The target is ADP-ribose pyrophosphatase from Chthonomonas.

Target sequence: MNKERFYFHDPLAPSPNVPLSPGVSAVLMDSIGRILFLKRHLSDYWSLPGGRIDLLESAAECCIREVLEETGLLTRVVRLISINTDPTSIVAYPDGNVHRSFVLCFLVEHVEGKLRLGEEATDFRWCTPSDLESLLVIPDSRQNALDAWANRLTTFIR

Starting minibinder: MRRYTFTEVILEILKAAREEGADLTAAEAYQVLRDYLKAIGQRLLGTSEQVRGVLAAARRAIRRR

Backbone model:
């Protein structure tokens, strides 16, 4: 296996074999409701800005930091859209590590800066819901975007 | 007592840089913050003392350029 592989509600998925690694995803919307997606180096998949929470930062700090590093945009957290700890949402890496989801998804708003590619991203795109139907998207990011567009008053807890 | 958020600290660094005649990007301001906290062995607490410290460090770094 030369690339990461995602499994979602798949009874044949490999079992997680590494400790939980909490992460964040950020939903940044433009004025017409499109959501910013990134394509990362060495990946065929589109995903939301985000990453792992470092040991010495809060989830909100991680979210703002990851967006800043990946896009050049300074943001602030508006609210928590969802918590996804679904044990059937799994990624297997070529090194043999198998992770399961632990993702906090935040709605963020732009404060300052101009959009530019960080070193880890090779492209970005402002997506409508129909755009996501034609793109190869990480399952967690797809669900996070759908949750954001549902615009529910309360957080999705999974 | 109110504490600064991560975003507010970055904004303060950008403001201080402009006062020194430098146009830092937000990413560059973040690097200044990271370097400062690492140098003093602290995590971001957002206290006024911490913010004053990083702004002084930012101004010194800009003046050396």
């Amino acid at each position: 296996m030369n690339k990461e592989r995602f499994y979602f509600h798949d009874p044949l998925a490999p079992s997680p074999n590494v400790p939980l690694s909490p992460g964040v995803s950020a939903v940044l919307m433009d004025s017409i409701g499109r959501i910013l997606f990134l394509k990362r180096h060495l990946s065929d998949y589109w995903s939301l800005p985000g990453g792992r929470i470092d040991l010495l930062e809060s989830a909100a700090e991680c979210c703002i930091r990851e967006v800043l590093e990946e896009t050049g945009l300074l943001t602030r957290v508006v609210r928590l859209i969802s918590i996804n700890t679904d044990p059937t949402s799994i990624v297997a890496y070529p090194d043999g590590n198998v992770h399961r989801s632990f993702v906090l998804c935040f709605l963020v708003e732009h404060v300052e800066g101009k959009l530019r590619l960080g070193e880890e991203a090779t492209d970005f795109r402002w997506c409508t819901p129909s755009d996501l139907e034609s793109l190869l998207v990480i399952p967690d990011s797809r669900q996070n975007a759908l949750d954001a567009w549902a615009n529910r008053l309360t957080t999705f807890i999974r | 007592m109110r504490r600064y958020t991560f975003t507010e600290v970055i904004l303060e660094i950008l403001k201080a840089a402009r006062e020194e005649g430098a146009d830092l990007t937000a990413a560059e301001a973040y690097q200044v913050l990271r370097d400062y906290l690492k140098a003093i062995g602290q995590r971001l607490l957002g206290t006024s003392e911490q913010v004053r410290g990083v702004l002084a460090a930012a101004r010194r770094a800009i003046r050396r350029r």

All structures and binding outcomes here are computed predictions, not laboratory measurements.

What happens when we mutate the binder's arginine 34 to phenylalanine, in its second helix?

Prediction: Computed binding goes down. Arg34 only grazes the target's Glu69, while Phe34 finds no lasting partner, and the binder's Tyr30 also loses touch with Glu69. A positive charge may be useful near that acid. The starting sequence remains the working design.

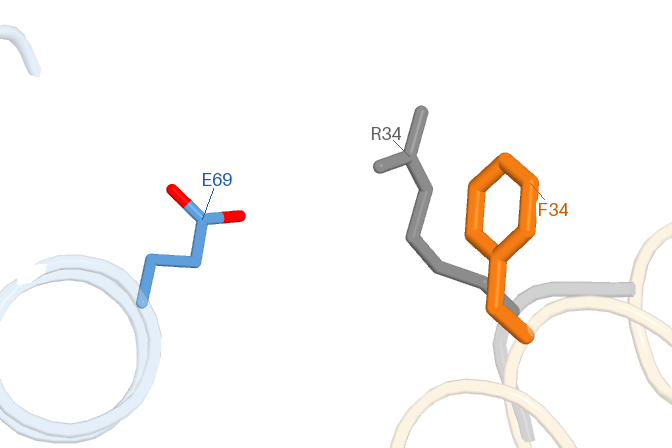
Arginine 34 (gray, the old side chain) to phenylalanine (orange, the new), with the target's Glu69 in blue. The close-ups each come from a single predicted structure, whose polar contacts are dashed; the description keeps to bonds found in a majority of the models.

What about phenylalanine 6 to leucine, in the first helix?

Prediction: This variant is predicted to bind better. Phe6 rests against Ile64 and Arg65 on a target helix; Leu6 keeps Ile64 and exchanges Arg65 for Glu61. The smaller, branched side chain probably fits this surface more comfortably, although the binder's Tyr30 again loses the target's Glu69. Leu6 joins the working design.

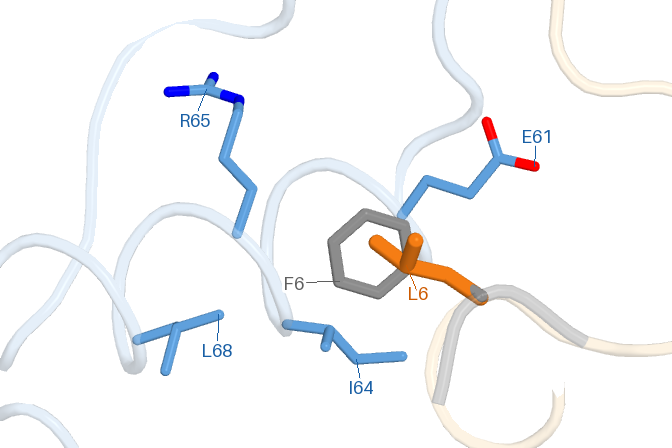
Phenylalanine 6 to leucine, with target residues Glu61, Ile64, Arg65 and Leu68.

How does a binder loop respond to changing leucine 44 to asparagine?

Prediction: The modelled interface deteriorates sharply. Leu44 brushes the target's Glu61, and Asn44 brushes the target's Leu56 instead. Such faint contacts do not explain so large a loss, though the loop may need a hydrophobic residue to hold its shape. Leu44 stays.

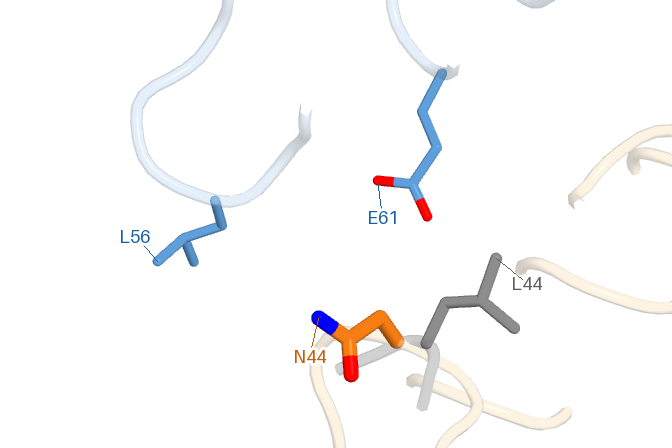
Leucine 44 to asparagine, with the target's Leu56 and Glu61.

In the second helix, what comes of mutating alanine 26 to proline?

Prediction: Computed binding goes up. Ala26 hardly reaches the target's Leu68 and Leu74, whereas Pro26 nestles against Leu74, Glu112 and Gly113. Proline often disrupts helices but is well tolerated near their beginnings, and here its compact ring seems to fill space that alanine leaves open. The mutation is carried forward.

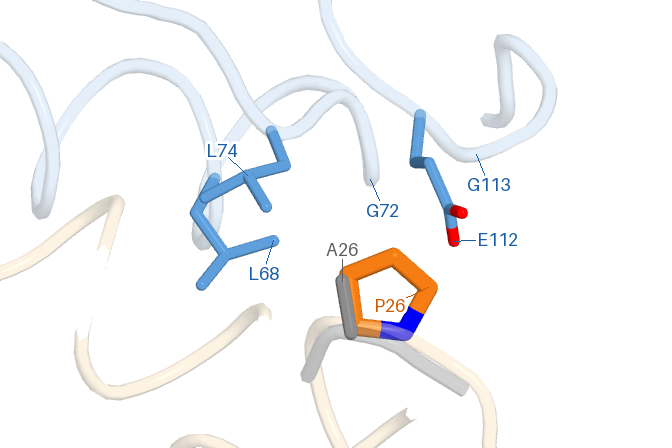
Alanine 26 to proline, with target residues including Leu74, Glu112 and Gly113.

One turn along that helix, what does tyrosine 30 to isoleucine do?

Prediction: The design is predicted to bind worse. Tyr30 spans the target's Arg65 and Leu68, but Ile30 reaches only Leu68. The binder's Pro26 picks up a contact with Leu68, which apparently cannot make up for the missing ring. We keep Tyr30.

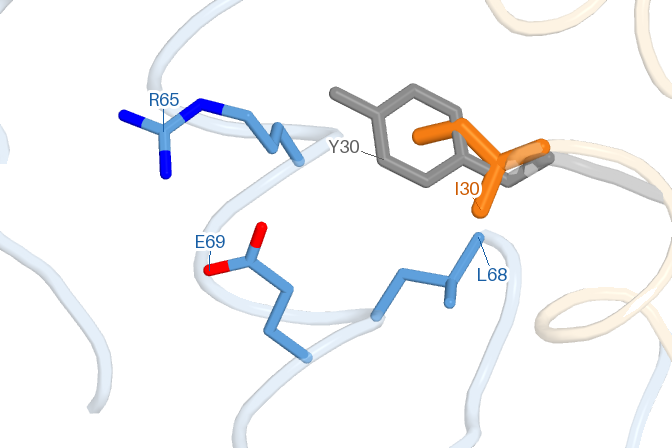
Tyrosine 30 to isoleucine, with the target's Arg65, Leu68 and Glu69.

Back in the first helix, what if we change leucine 6 to tyrosine?

Prediction: Computed binding goes down steeply. Leu6 lies against the target's Glu61 and Ile64, while Tyr6 retains only Glu61. Phenylalanine does reach Ile64, so the added hydroxyl, which is costly to bury, may displace the ring from that hydrophobic spot. Leu6 remains.

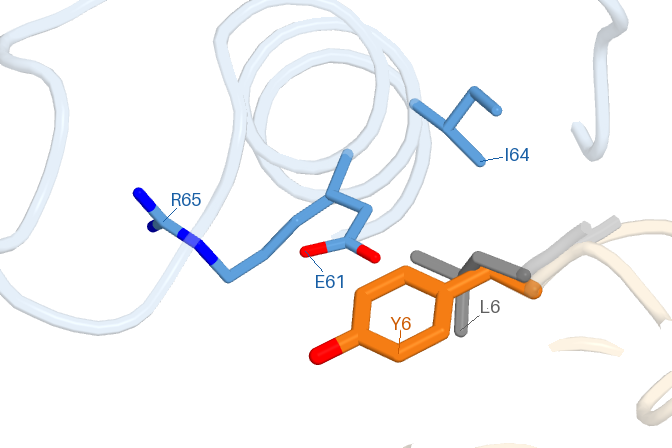
Leucine 6 to tyrosine, with target residues Glu61, Ile64 and Arg65.

What follows from putting a charge in the loop, with leucine 44 to lysine?

Prediction: The modelled interface deteriorates. A glancing contact with the target's Glu61 becomes a salt bridge, but the binder's Leu6 loses its hold on that same glutamate. An exposed ion pair may be worth less than the packing and hydrophobic character given up. The working design is unchanged.

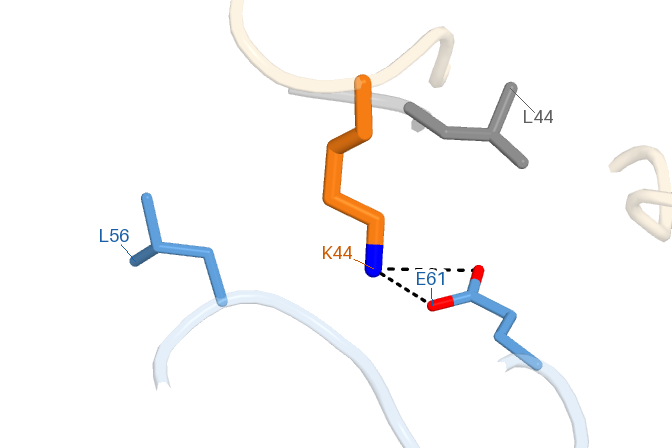
Leucine 44 to lysine, shown with the target's Leu56 and Glu61.

How does the first helix take a change from leucine 11 to serine?

Prediction: Computed binding stays about level. Leu11 leans on Leu74, Val111 and Glu112 in the target's strands, while Ser11 only skims Leu74 and Val111. That packing evidently contributes little, so a residue can sit in an interface without carrying it. Leu11 is retained.

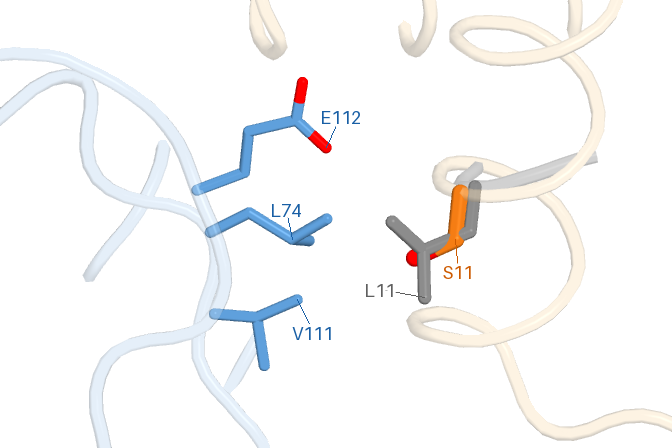
Leucine 11 to serine, with target residues Leu74, Val111 and Glu112.

What is the effect of alanine 27 to tyrosine, in the second helix?

Prediction: The variant is predicted to bind about as well. Ala27 scarcely meets the target's Leu68, and Tyr27 lies across both Leu68 and Glu69. Covering more surface brings no clear benefit, and the contacts do not say why. The mutation is set aside.

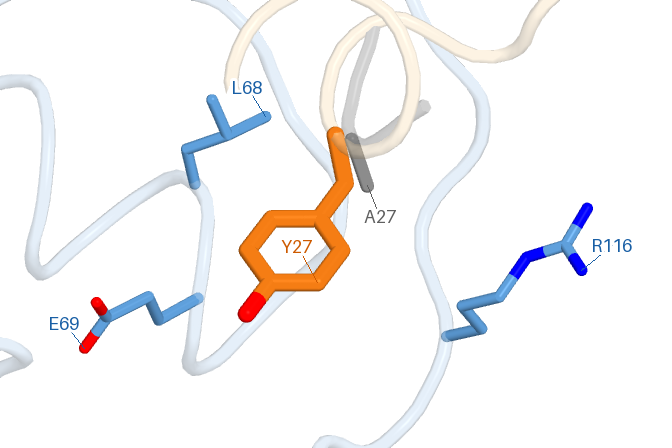
Alanine 27 to tyrosine, with the target's Leu68, Glu69 and Arg116.

And a longer polar residue in the first helix, leucine 11 to glutamine?

Prediction: The modelled interface holds steady. Gln11 keeps the target's Val111 while giving up Leu74 and Glu112. Together with serine, this suggests that the position need not be hydrophobic. With nothing gained, Leu11 stays.

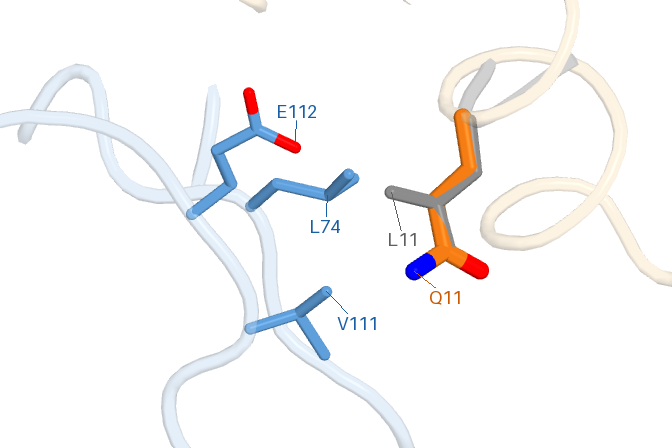
Leucine 11 to glutamine, with the target's Leu74, Val111 and Glu112.

Next door, how does isoleucine 10 to phenylalanine fare?

Prediction: It is predicted to bind far worse. Ile10 sits against the target's Leu74, and Phe10 touches Leu68 as well, so the contacts alone do not account for the drop. Perhaps the ring is too bulky for the space between the two proteins. Ile10 is kept.

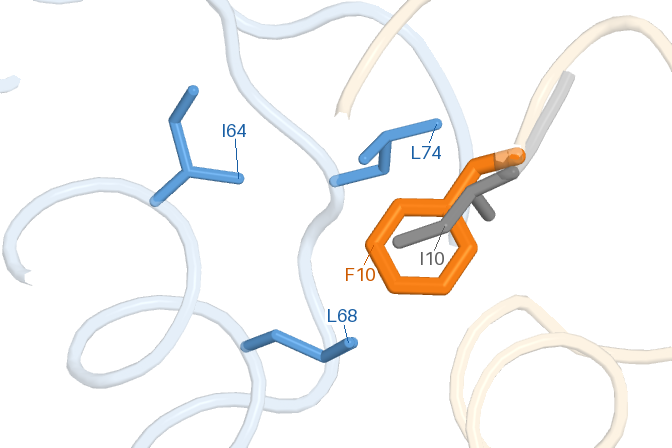
Isoleucine 10 to phenylalanine, with target residues Ile64, Leu68 and Leu74.

What should we expect from proline 26 to arginine, in the second helix?

Prediction: Computed binding falls a long way. Pro26 fits against the target's Leu74, Glu112 and Gly113, but with Arg26 the binder cannot be placed reliably, leaving no new contacts to interpret. A long, charged side chain plausibly has no room here. Pro26 remains.

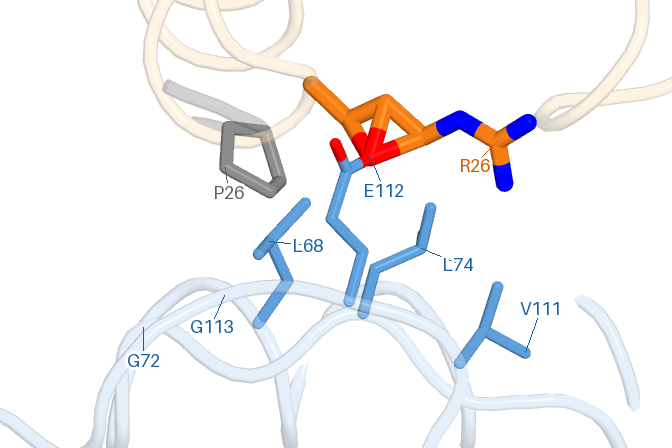
Proline 26 to arginine, with target residues including Leu74, Glu112 and Gly113.

What about the neighbouring mutation, alanine 27 to arginine?

Prediction: The modelled interface improves. Where alanine just grazes the target's Leu68, Arg27 presses against Leu68 and Gly72 and forms hydrogen bonds to the target backbone at Leu68, Glu69 and Arg116. Since tyrosine adds bulk here without benefit, the gain probably comes from the guanidinium group donating hydrogen bonds to backbone carbonyls. Arg27 enters the working design.

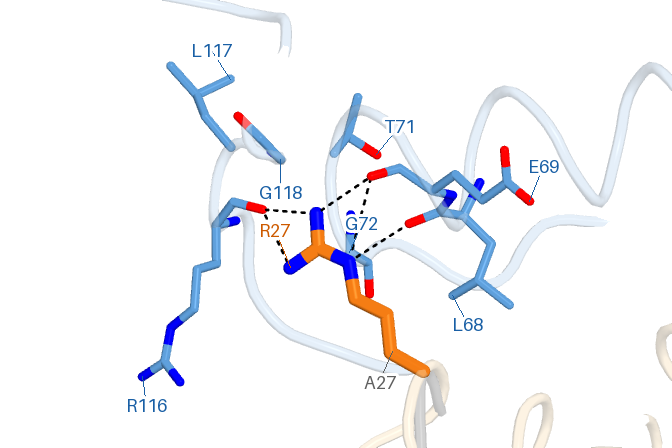
Alanine 27 to arginine, with target residues including Leu68, Glu69, Gly72 and Arg116.

How does the same side chain behave in the first helix, as leucine 6 to arginine?

Prediction: This step is predicted to worsen binding. Arg6 forms a salt bridge with the target's Glu57, stays against Glu61 and hydrogen-bonds to its backbone. However, it loses Ile64 and comes close to the target's positively charged Arg65. Lost hydrophobic contact and repulsion likely outweigh the new bonds, and Leu6 stays.

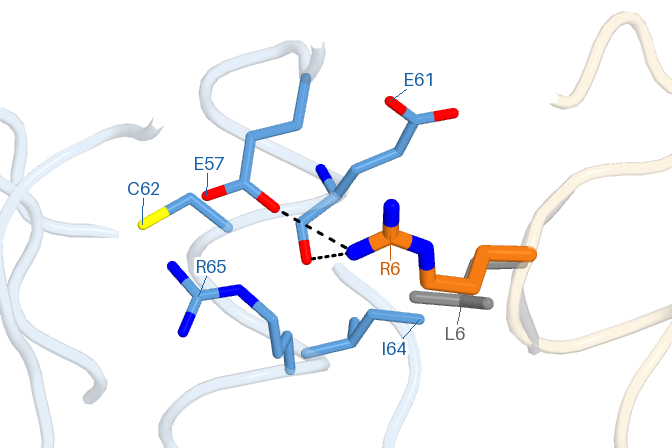
Leucine 6 to arginine, with target residues including Glu57, Glu61, Ile64 and Arg65.

What happens if we reverse a charge in the loop, arginine 43 to aspartate?

Prediction: Computed binding goes down. Asp43 makes fuller contact with the target's Leu56 than Arg43 does, yet the binder's Leu6 parts from the target's Glu61. A negative charge may sit poorly near this acidic stretch of the target. Arg43 is retained.

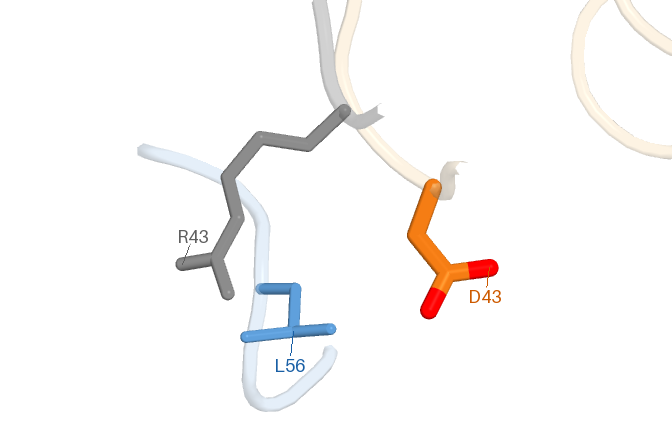
Arginine 43 to aspartate, with the target's Leu56.

In the second helix, where does tyrosine 30 to glutamate lead?

Prediction: The modelled interface deteriorates. Glu30 keeps the target's Leu68, loses Arg65 and brings its charge near Glu69, another acid. Repulsion may contribute, but isoleucine also loses Arg65, which points to the ring's reach as the common factor. Tyr30 stays.

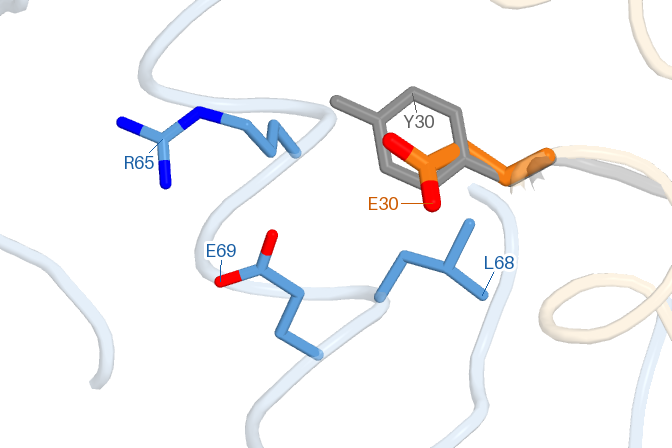
Tyrosine 30 to glutamate, with target residues Arg65, Leu68 and Glu69.

What if the loop takes a hydrophobic residue, arginine 43 to isoleucine?

Prediction: Computed binding hardly moves. Ile43 settles against the target's Leu56, which arginine only brushes. Neither this contact nor the positive charge seems decisive, suggesting that aspartate's cost comes from its own properties. The working design keeps Arg43.

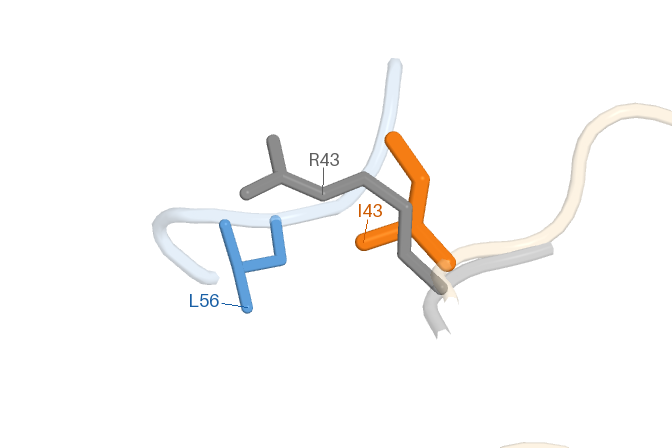
Arginine 43 to isoleucine, shown with target residue Leu56.

One position along, what does leucine 44 to phenylalanine bring?

Prediction: The design is predicted to bind much as before. Phe44 turns a light touch on the target's Glu61 into closer packing. As asparagine and lysine both do worse, hydrophobic character seems to matter more here than contact with Glu61. Leu44 remains.

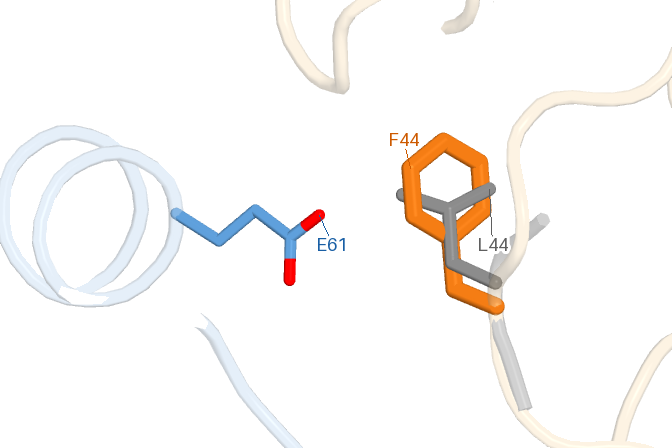
Leucine 44 to phenylalanine, with the target's Glu61.

With Arg27 now in the binder, how does leucine 11 to glutamine compare?

Prediction: The modelled interface is again about as good. In this background Leu11 contacts the target's Leu74 and Val111, and Gln11 only Val111. The position's tolerance persists, and the mutation is not taken up.

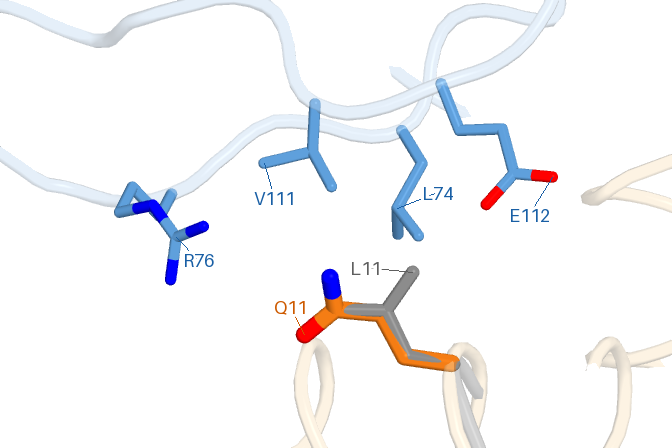
Leucine 11 to glutamine, with target residues Leu74, Arg76, Val111 and Glu112.

The best design of the series combines phenylalanine 6 to leucine, alanine 26 to proline and alanine 27 to arginine. It is predicted to bind far better than the start, with a confidently modelled interface.

Final sequence: MRRYTLTEVILEILKAAREEGADLTPREAYQVLRDYLKAIGQRLLGTSEQVRGVLAAARRAIRRR

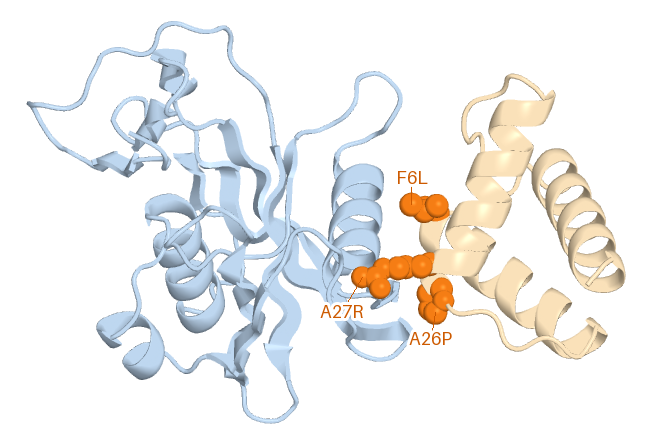
The whole final complex, with the target pale blue, the binder pale orange and side chains that differ from the start as orange spheres.

So what does this target want from a binder? The predictions favor closely fitted hydrophobic side chains over the target's Ile64, Leu68 and Leu74. On the binder, that means leucine at 6, isoleucine at 10, a compact proline at 26 and a tyrosine at 30 that also reaches the target's Arg65. They favor arginine at 27 for hydrogen bonds to the target backbone, and a hydrophobic residue at loop position 44. The binder's Thr7 bonds to the backbone of the target's Thr75, and its Arg18 pairs with the target's Glu112, though no step tests either.

Binder position 11 accepts polar residues, and 43 takes arginine or isoleucine. The predictions argue against aromatic rings at 6, 10 and 34, arginine at 6 or 26, acids at 30 or 43, and polar or charged residues at 44. On this surface, an added contact or salt bridge does not by itself raise computed binding, and has to be weighed against what it displaces.